Tuning a minibinder against 4-amino-4-deoxychorismate lyase

The target was 4-amino-4-deoxychorismate lyase from Cytophagales, or possibly one domain of it. Its binding site combined a largely hydrophobic stretch of helix with loops rich in polar and charged residues.

Target sequence: MSQLIETIRVQKGEFYHLSYHEQRMQRVWKGLFNISPPWSLQEVLSKTSVPLNGLYKCRLTYDTKVKDVAFEPYEPRRVGSLKMIYNDTISYDHKFKDRTVLNELFSQRGDKDDVLIIKNKLVTDTSYANILFRKGSEWFTPSSCLLQGTTRQRLIDEKKIKVEEISVDMITSFESFRIINSMLLDEAPEITVGHIIN

Starting sequence of the 79-residue binder: QELTFKEIAELLKEVKKRFKKLYKKVKDKKQKEQIKKVIERLEEILEQIKKGSYDDPKELSMRYELVLELLKLFEKENN

Co-folded model of the target and the binder:
């Protein structure tokens, strides 16, 4: 069943960065159908019973309609190490509910916390996050990402990160990395690149 | 279970044919313009398949399922 997902941070009853989630849903519909969805994210969410306390993941499942809105208590996974995995045929340019291809790559992580996917010698994403790399006081993100994450786009718009083509050979020229997504925002720990293992 | 690029292209052509039939029947100006845009996207996808621009037929199979659901929605609204 081909359905799409938005994952939205909810903390103390507040949805985070809804405009970026709306923009991504509009981009997805434009890419798939060349039209805009007939519903708005804010209208759909206004009809939900939002958990008022704590940190939650709001998972919105949709295709031509919003099919489900679910809230799950969220506890961040610790990611301190990445296994490089090469895959030149992967395609994941929309956030599908079916994560089979990403889960298969994740299963190849061995004793590391996640994978770093390398496609055609270019750095892309982890199994569930975009990645940033630091050199000096500047942060860079791969132009070859698999998924255009909402936090990635927000940080670009805020001029906090720069988009670069990052080949696998360039990883050691950076000092550290940080993973980003809609739940972690830009708050995940900074980890030295020596924890990205070939 | 897994479809080839050729099989998906044939399925997309059938969806396009049904959208074109619907385009002729729909009276609402806004819906008519939306259907036209969907047809244009389908033509683009079919051309890209012909050029070999896609790496994985599974992604195209997912696109087919989604556009078929959209077709069913428009058909229901106009019957």
């Amino acid at each position: 069943m081909s359905q799409l997902i938005e994952t939205i941070r909810v903390q103390k009853g507040e949805f985070y960065h809804l405009s970026y989630h709306e923009q991504r849903m509009q981009r997805v519909w434009k890419g798939l159908f060349n039209i805009s969805p007939p519903w708005s994210l804010q209208e759909v969410l206004s009809k939900t019973s939002v958990p008022l306390n704590g940190l939650y993941k709001c998972r919105l499942t949709y295709d031509t309609k919003v099919k489900d809105v679910a809230f799950e208590p969220y506890e961040p996974r610790r990611v301190g190490s990445l296994k490089m995995i090469y895959n030149d045929t992967i395609s994941y340019d929309h956030k599908f509910k079916d994560r089979t291809v990403l889960n298969e790559l994740f299963s190849q992580r061995g004793d590391k916390d996640d994978v770093l996917i390398i496609k055609n010698k270019l750095v892309t994403d982890t199994s569930y996050a975009n990645i940033l790399f630091r050199k000096g006081s500047e942060w860079f993100t791969p132009s070859s990402c698999l998924l255009q994450g909402t936090t990635r786009q927000r940080l670009i718009d805020e001029k906090k990160i720069k988009v670069e083509e990052i080949s696998v050979d360039m990883i050691t020229s950076f000092e550290s990395f940080r993973i980003i997504n809609s739940m972690l925002l830009d708050e995940a720990p900074e980890i030295t690149v020596g924890h990205i293992i070939n | 279970q897994e479809l080839t690029f050729k099989e998906i292209a044939e399925l997309l052509k059938e969806v396009k044919k049904r959208f074109k039939k619907l385009y002729k029947k729909v009276k609402d100006k806004k819906q008519k313009e939306q259907i036209k845009k969907v047809i244009e996207r389908l033509e683009e996808i079919l051309e890209q398949i012909k050029k070999g621009s896609y790496d994985d037929p599974k992604e195209l199979s997912m696109r087919y399922e989604l556009v078929l659901e959209l077709l069913k929605l428009f058909e229901k609204e106009n019957n």

At the start, the binder's second helix lay along target K30 to I35, while its third covered target L32 and F33 and reached the surrounding loops. All structures and changes in binding were computed, not measured. Each mutant was made from the best design so far, called the template, and compared with it.

The first mutant, L66R, replaced a third-helix leucine that rested against target S2, L32, F33 and D63. Its predicted binding outlook was strongly negative. No reliable pose emerged, plausibly because a long, charged arginine suited this greasy patch poorly.

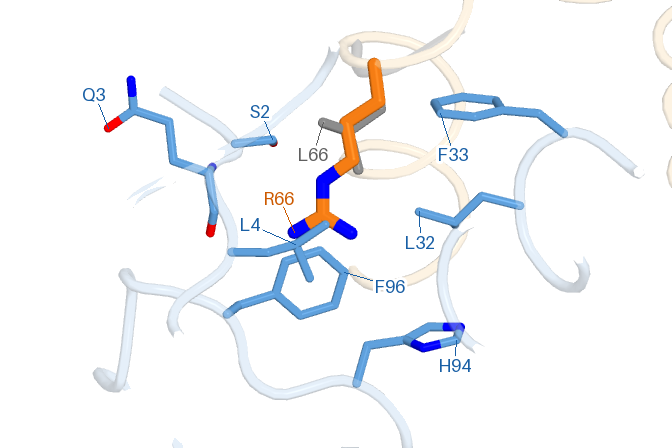
L66R laid onto the template's pose, with the old side chain gray, the new one orange and target residues, including L32 and F33, blue. The close-ups each come from a single predicted structure, whose polar contacts are dashed; the text counts only contacts that most of the models share.

I8T changed a first-helix residue with no steady target contact. The binder bearing it was predicted to engage the target more tightly, and it became the template. T8 made no steady contact either. Binder R63 gained a hydrogen bond to the backbone of target L32, and binder E59 no longer sat near the like-charged target D93, but any link to T8 was unclear.

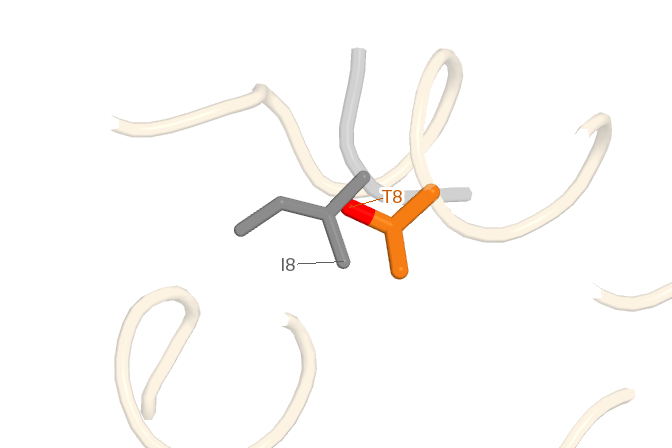
I8T, with no target residue near enough to draw.

Next came L11K, E59N and L73D together. First-helix L11 had no steady contact, while on the third helix E59 grazed target H94 and L73 grazed target T64 and K65. The short version was better predicted binding, and all three were carried forward. N59 met target S91 and hydrogen-bonded to target D93, D73 formed a hydrogen bond with target T64 and a salt bridge with target K65, and K11 stayed off the interface. Salt bridges also appeared from binder D55 and K58 to target K119 and D98, respectively. A better polar match to the loops may have helped, though no single substitution could be credited.

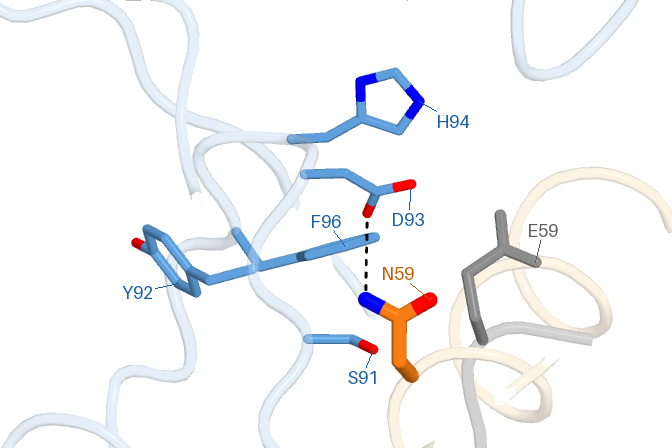
E59N beside target S91, D93 and H94.

D55S altered a loop residue that touched target T89 and paired with target K119. With this substitution, affinity was expected to hold about steady, and the template stayed. S55 lost the salt bridge but hydrogen-bonded to the backbone of target T89, as binder D56 and N59 did to that of target S91, perhaps an even trade.

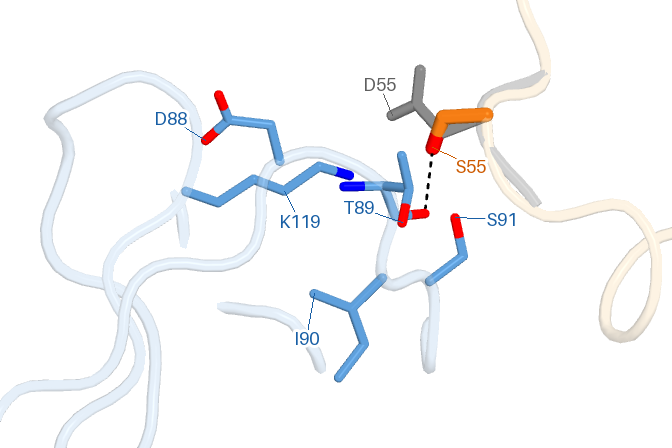
D55S near target T89, S91 and K119.

Q34Y, K37R and I45V all fell on the second helix. Q34 had leaned on target I35, K37 had touched target N34 and I35 with a backbone hydrogen bond to the former, and I45 had brushed target L32. The computed outlook was strongly negative. The complex could not be modelled with confidence, leaving the cause unresolved.

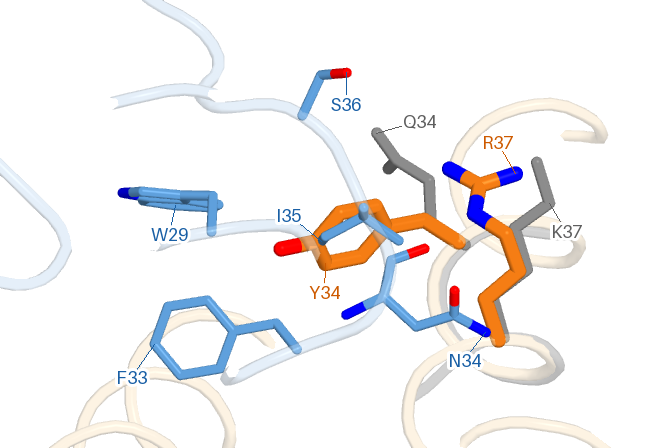
Q34Y and K37R laid onto the template's pose, near target N34 and I35.

Another mutant combined N59V, L70Y and D73N. N59 and D73 held their recently acquired links to target D93, T64 and K65, and third-helix L70 nestled against target W29, F33 and T64. This binder was predicted to engage far less tightly than the template. It had no dependable pose, though crowding by tyrosine and weaker polar pairing were both possible reasons.

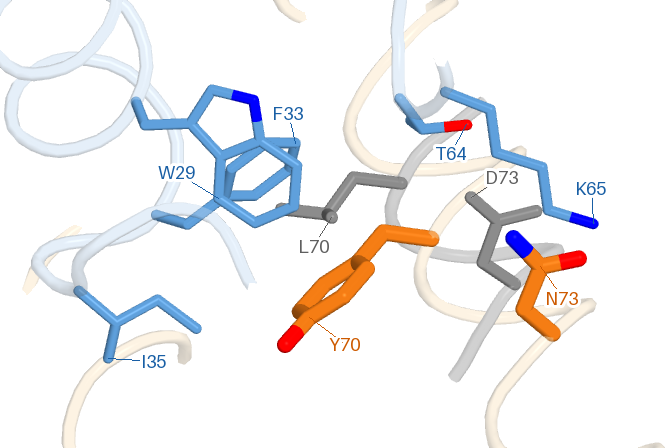
L70Y and D73N by target W29, F33, T64 and K65.

E65I replaced a third-helix glutamate that hydrogen-bonded to both the side chain and backbone of target S2. In short, predicted binding was worse. I65 only skimmed that serine, and the salt bridges of binder D55 and K58 disappeared. The inability of isoleucine's side chain to hydrogen-bond probably contributed.

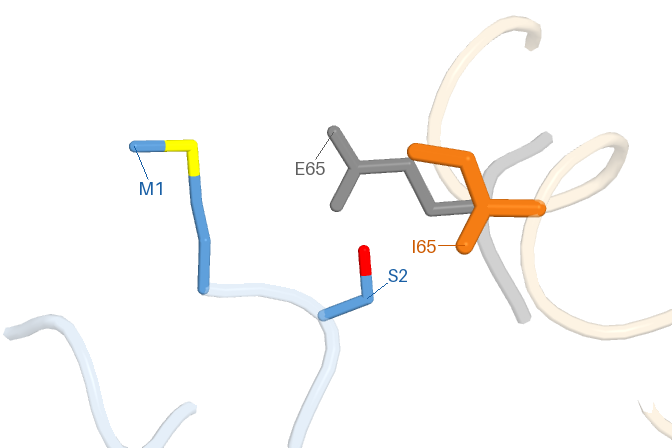
E65I next to target M1 and S2.

I45Q changed the second-helix isoleucine that lightly touched target L32. With glutamine there, affinity was expected to rise, and this mutant became the template. Q45 made no steady target contact, so the contacts did not explain the gain.

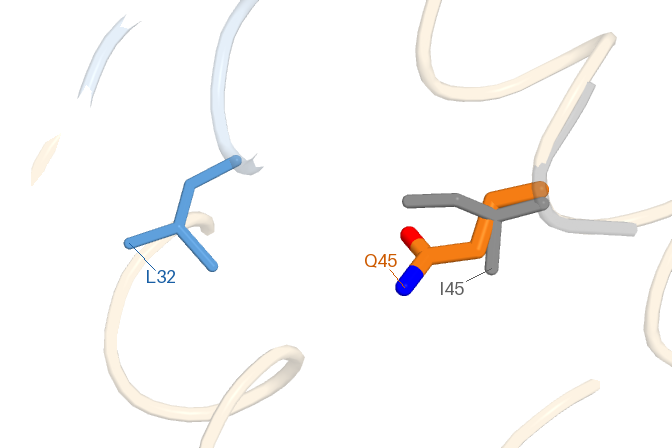
I45Q near target L32.

K58R swapped the third-helix lysine paired with target D98. Its predicted outlook was neutral, and it was not kept. R58 paired with target E104 instead, apparently exchanging one salt bridge for a comparable one.

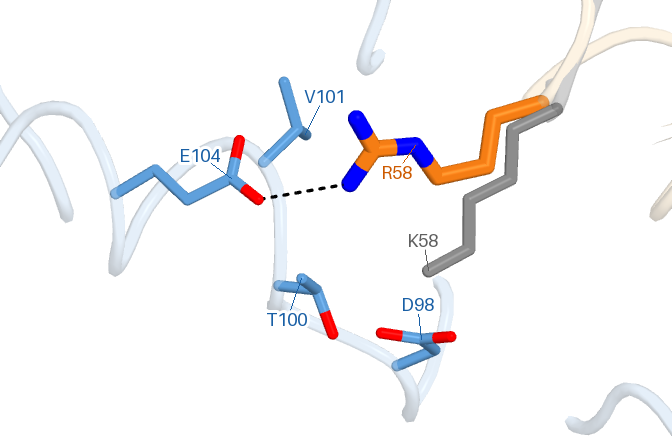
K58R with target D98 and E104.

L66I revisited the leucine that now sat among target S2, L4, L32, F33 and D63. The binder bearing it was modelled as engaging less tightly than the template. I66 kept most of those neighbours, trading target D63 for F96. Since both side chains are hydrophobic and equal in size, shape probably mattered: isoleucine branches closer to the backbone.

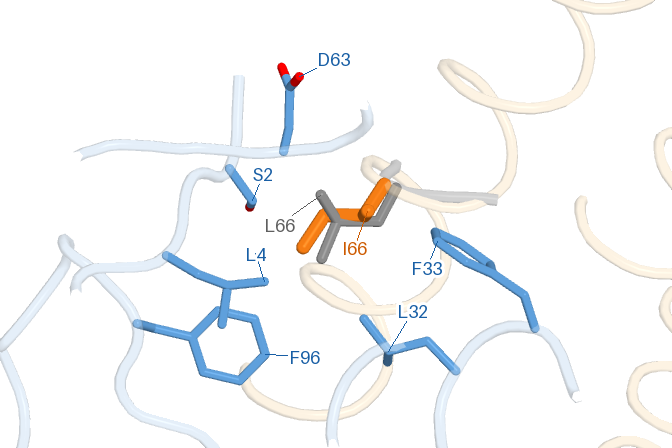
L66I among target L4, L32, F33 and F96.

V38F enlarged a second-helix valine tucked against target F33 and I35. The short version was much worse predicted binding. F38 kept target F33 but lost I35, and binder R41 lost its own contact with target F33. The ring was probably too bulky for the space.

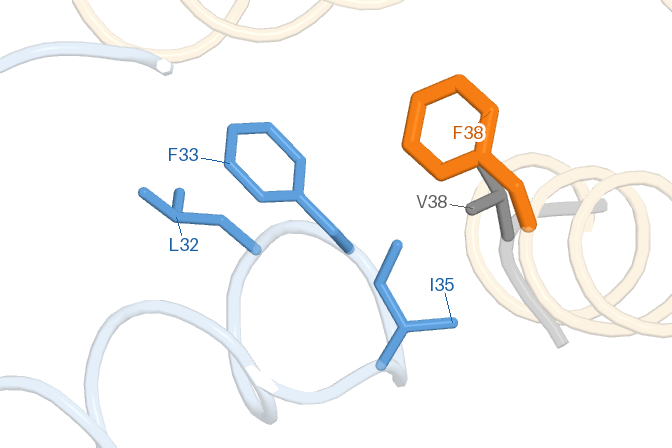
V38F beside target F33 and I35.

E69I altered a third-helix residue lying against target T64. With it, affinity was predicted to stay about level, so the template stood. I69 also reached target M1 and D63, but the wider contact seemed to add little.

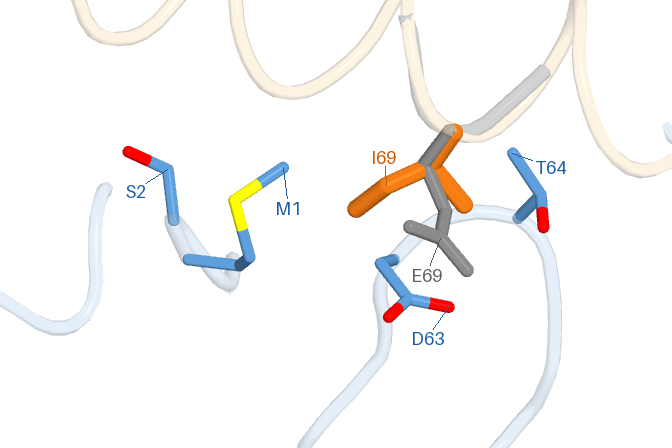
E69I near target M1, D63 and T64.

E40G, D55M and L66I came as a set. Second-helix E40 had grazed target N34, D55 had met target T89 and K119, and L66 had covered the patch around target L32 and F33. The predicted outlook was strongly negative. Neither G40 nor M55 held a steady contact, I66 lost target L4, and binder K37 lost its backbone hydrogen bond. L66I had been unfavorable alone, and the missing salt bridge or a helix loosened by glycine may have added to the cost.

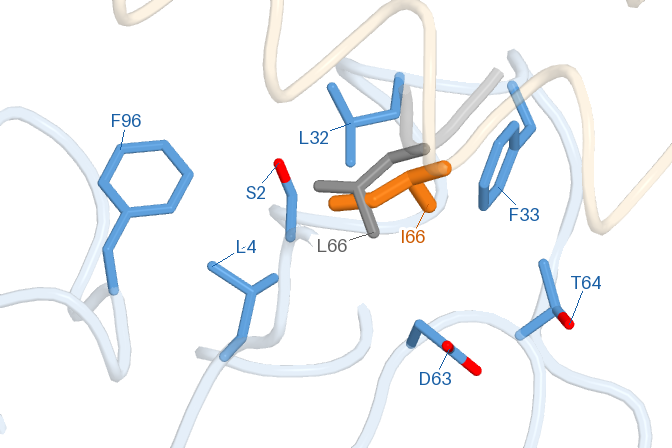
L66I with target L4, L32, F33 and D63.

D55E, E65D and L66M were each chemically conservative, at positions facing target K119, S2 and the hydrophobic patch, respectively. Their bearer was predicted to engage much less tightly than the template. E55 lost its salt bridge and sat near the like-charged target D93, D65 bonded to target S2 but no longer to its backbone, and M66 kept leucine's neighbours. Altered reach may have mattered, but the effects were not separated here.

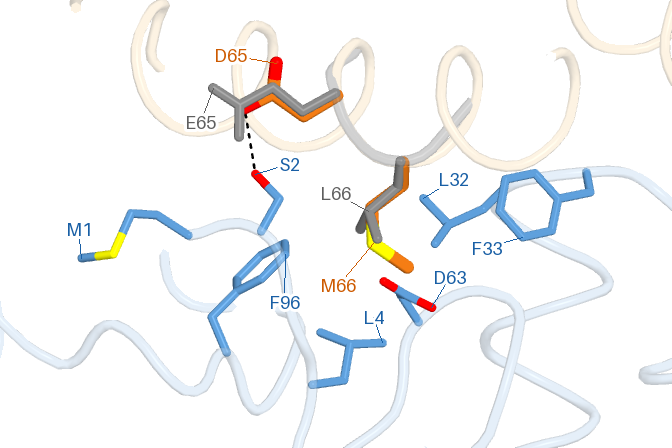
L66M and E65D near target S2, L32 and F33.

R41F was tried with D55N and D73W. Second-helix R41 had hydrogen-bonded to the backbone of target G31 and lain along target F33 and N34, while the aspartates had paired with target K119 and K65. With these substitutions, affinity was expected to fall sharply. F41 touched target G31, L32 and N34 without the hydrogen bond, and N55 and W73 made only glancing contacts. The combined loss of polar links was a likely cause.

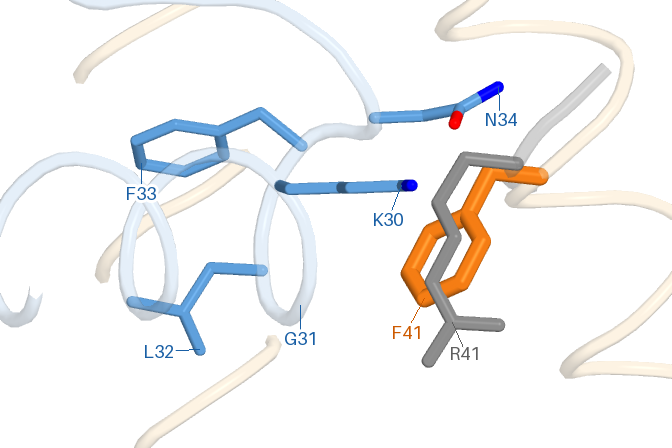
R41F along target G31, L32 and N34.

Q34F, V38M and M62Y each added bulk. Q34 had touched target I35, V38 target F33 and I35, and third-helix M62 target S2 and F96. In brief, predicted binding was far worse. No trustworthy pose was found, though crowding at position 38 would fit the V38F result.

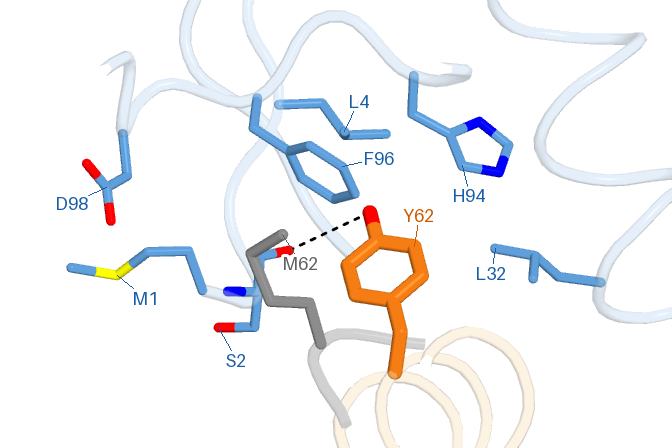
M62Y near target S2, F96 and D98.

L66M was then made alone, at the leucine contacting target S2, L4, L32, F33 and D63. Its computed outlook was strongly negative. M66 lost target S2, binder D55 lost target T89 and K119, and binder N59 slipped off target S91. Flexible methionine may have seated the helix less well than leucine, and it could account for much of the earlier D55E, E65D and L66M result.

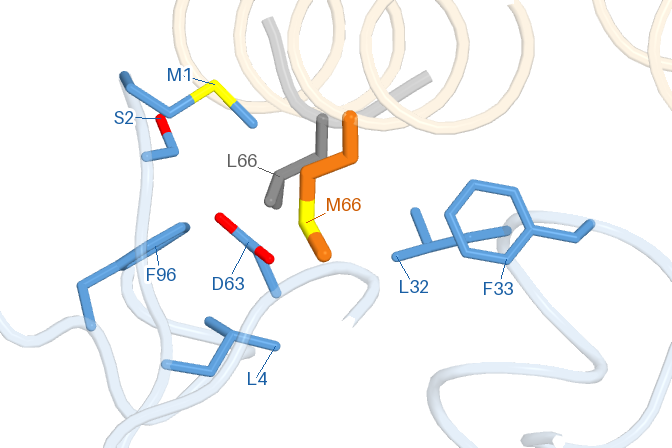
L66M among target S2, L4, L32 and F33.

The best design overall carried I8T, L11K, I45Q, E59N and L73D. It was predicted to bind far better than the starting design, with a confidently modelled interface.

Final sequence: QELTFKETAEKLKEVKKRFKKLYKKVKDKKQKEQIKKVIERLEEQLEQIKKGSYDDPKNLSMRYELVLELLKDFEKENN

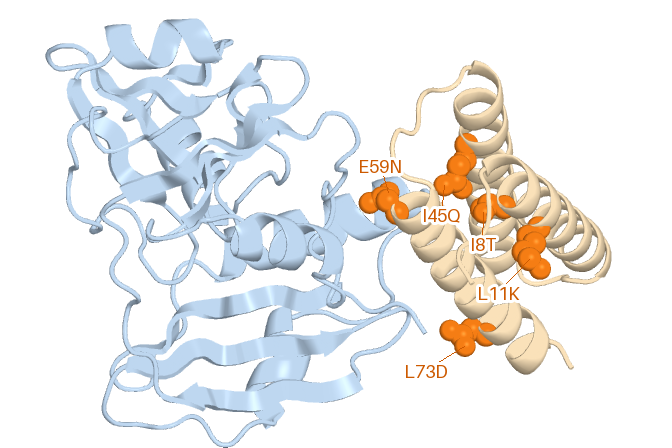
The final complex, with the target pale blue, the binder pale orange and side chains that differ from the start as orange spheres.

For this target, the predictions favored a closely fitted hydrophobic center, with binder V38, L66, V67 and L70 gathered around target F33. Position 66 preferred leucine to arginine, isoleucine and methionine, and position 38 preferred small valine to phenylalanine. Aromatic replacements at binder positions 34, 41, 62, 70 and 73 looked risky, but were tried only in combinations.

Around that center, the predictions favored matched polar partners, most clearly binder E65 for target S2. Evidence from combined substitutions also supported R41 for the backbone of target G31, N59 for target D93, and D73 for target T64 and K65. The binder tolerated serine at 55, arginine at 58 and isoleucine at 69, and did better with polar residues at 8 and 45, outside the steady contacts. The changes to avoid were adding charge or bulk to the center, reshaping L66, and removing polar links without replacing them.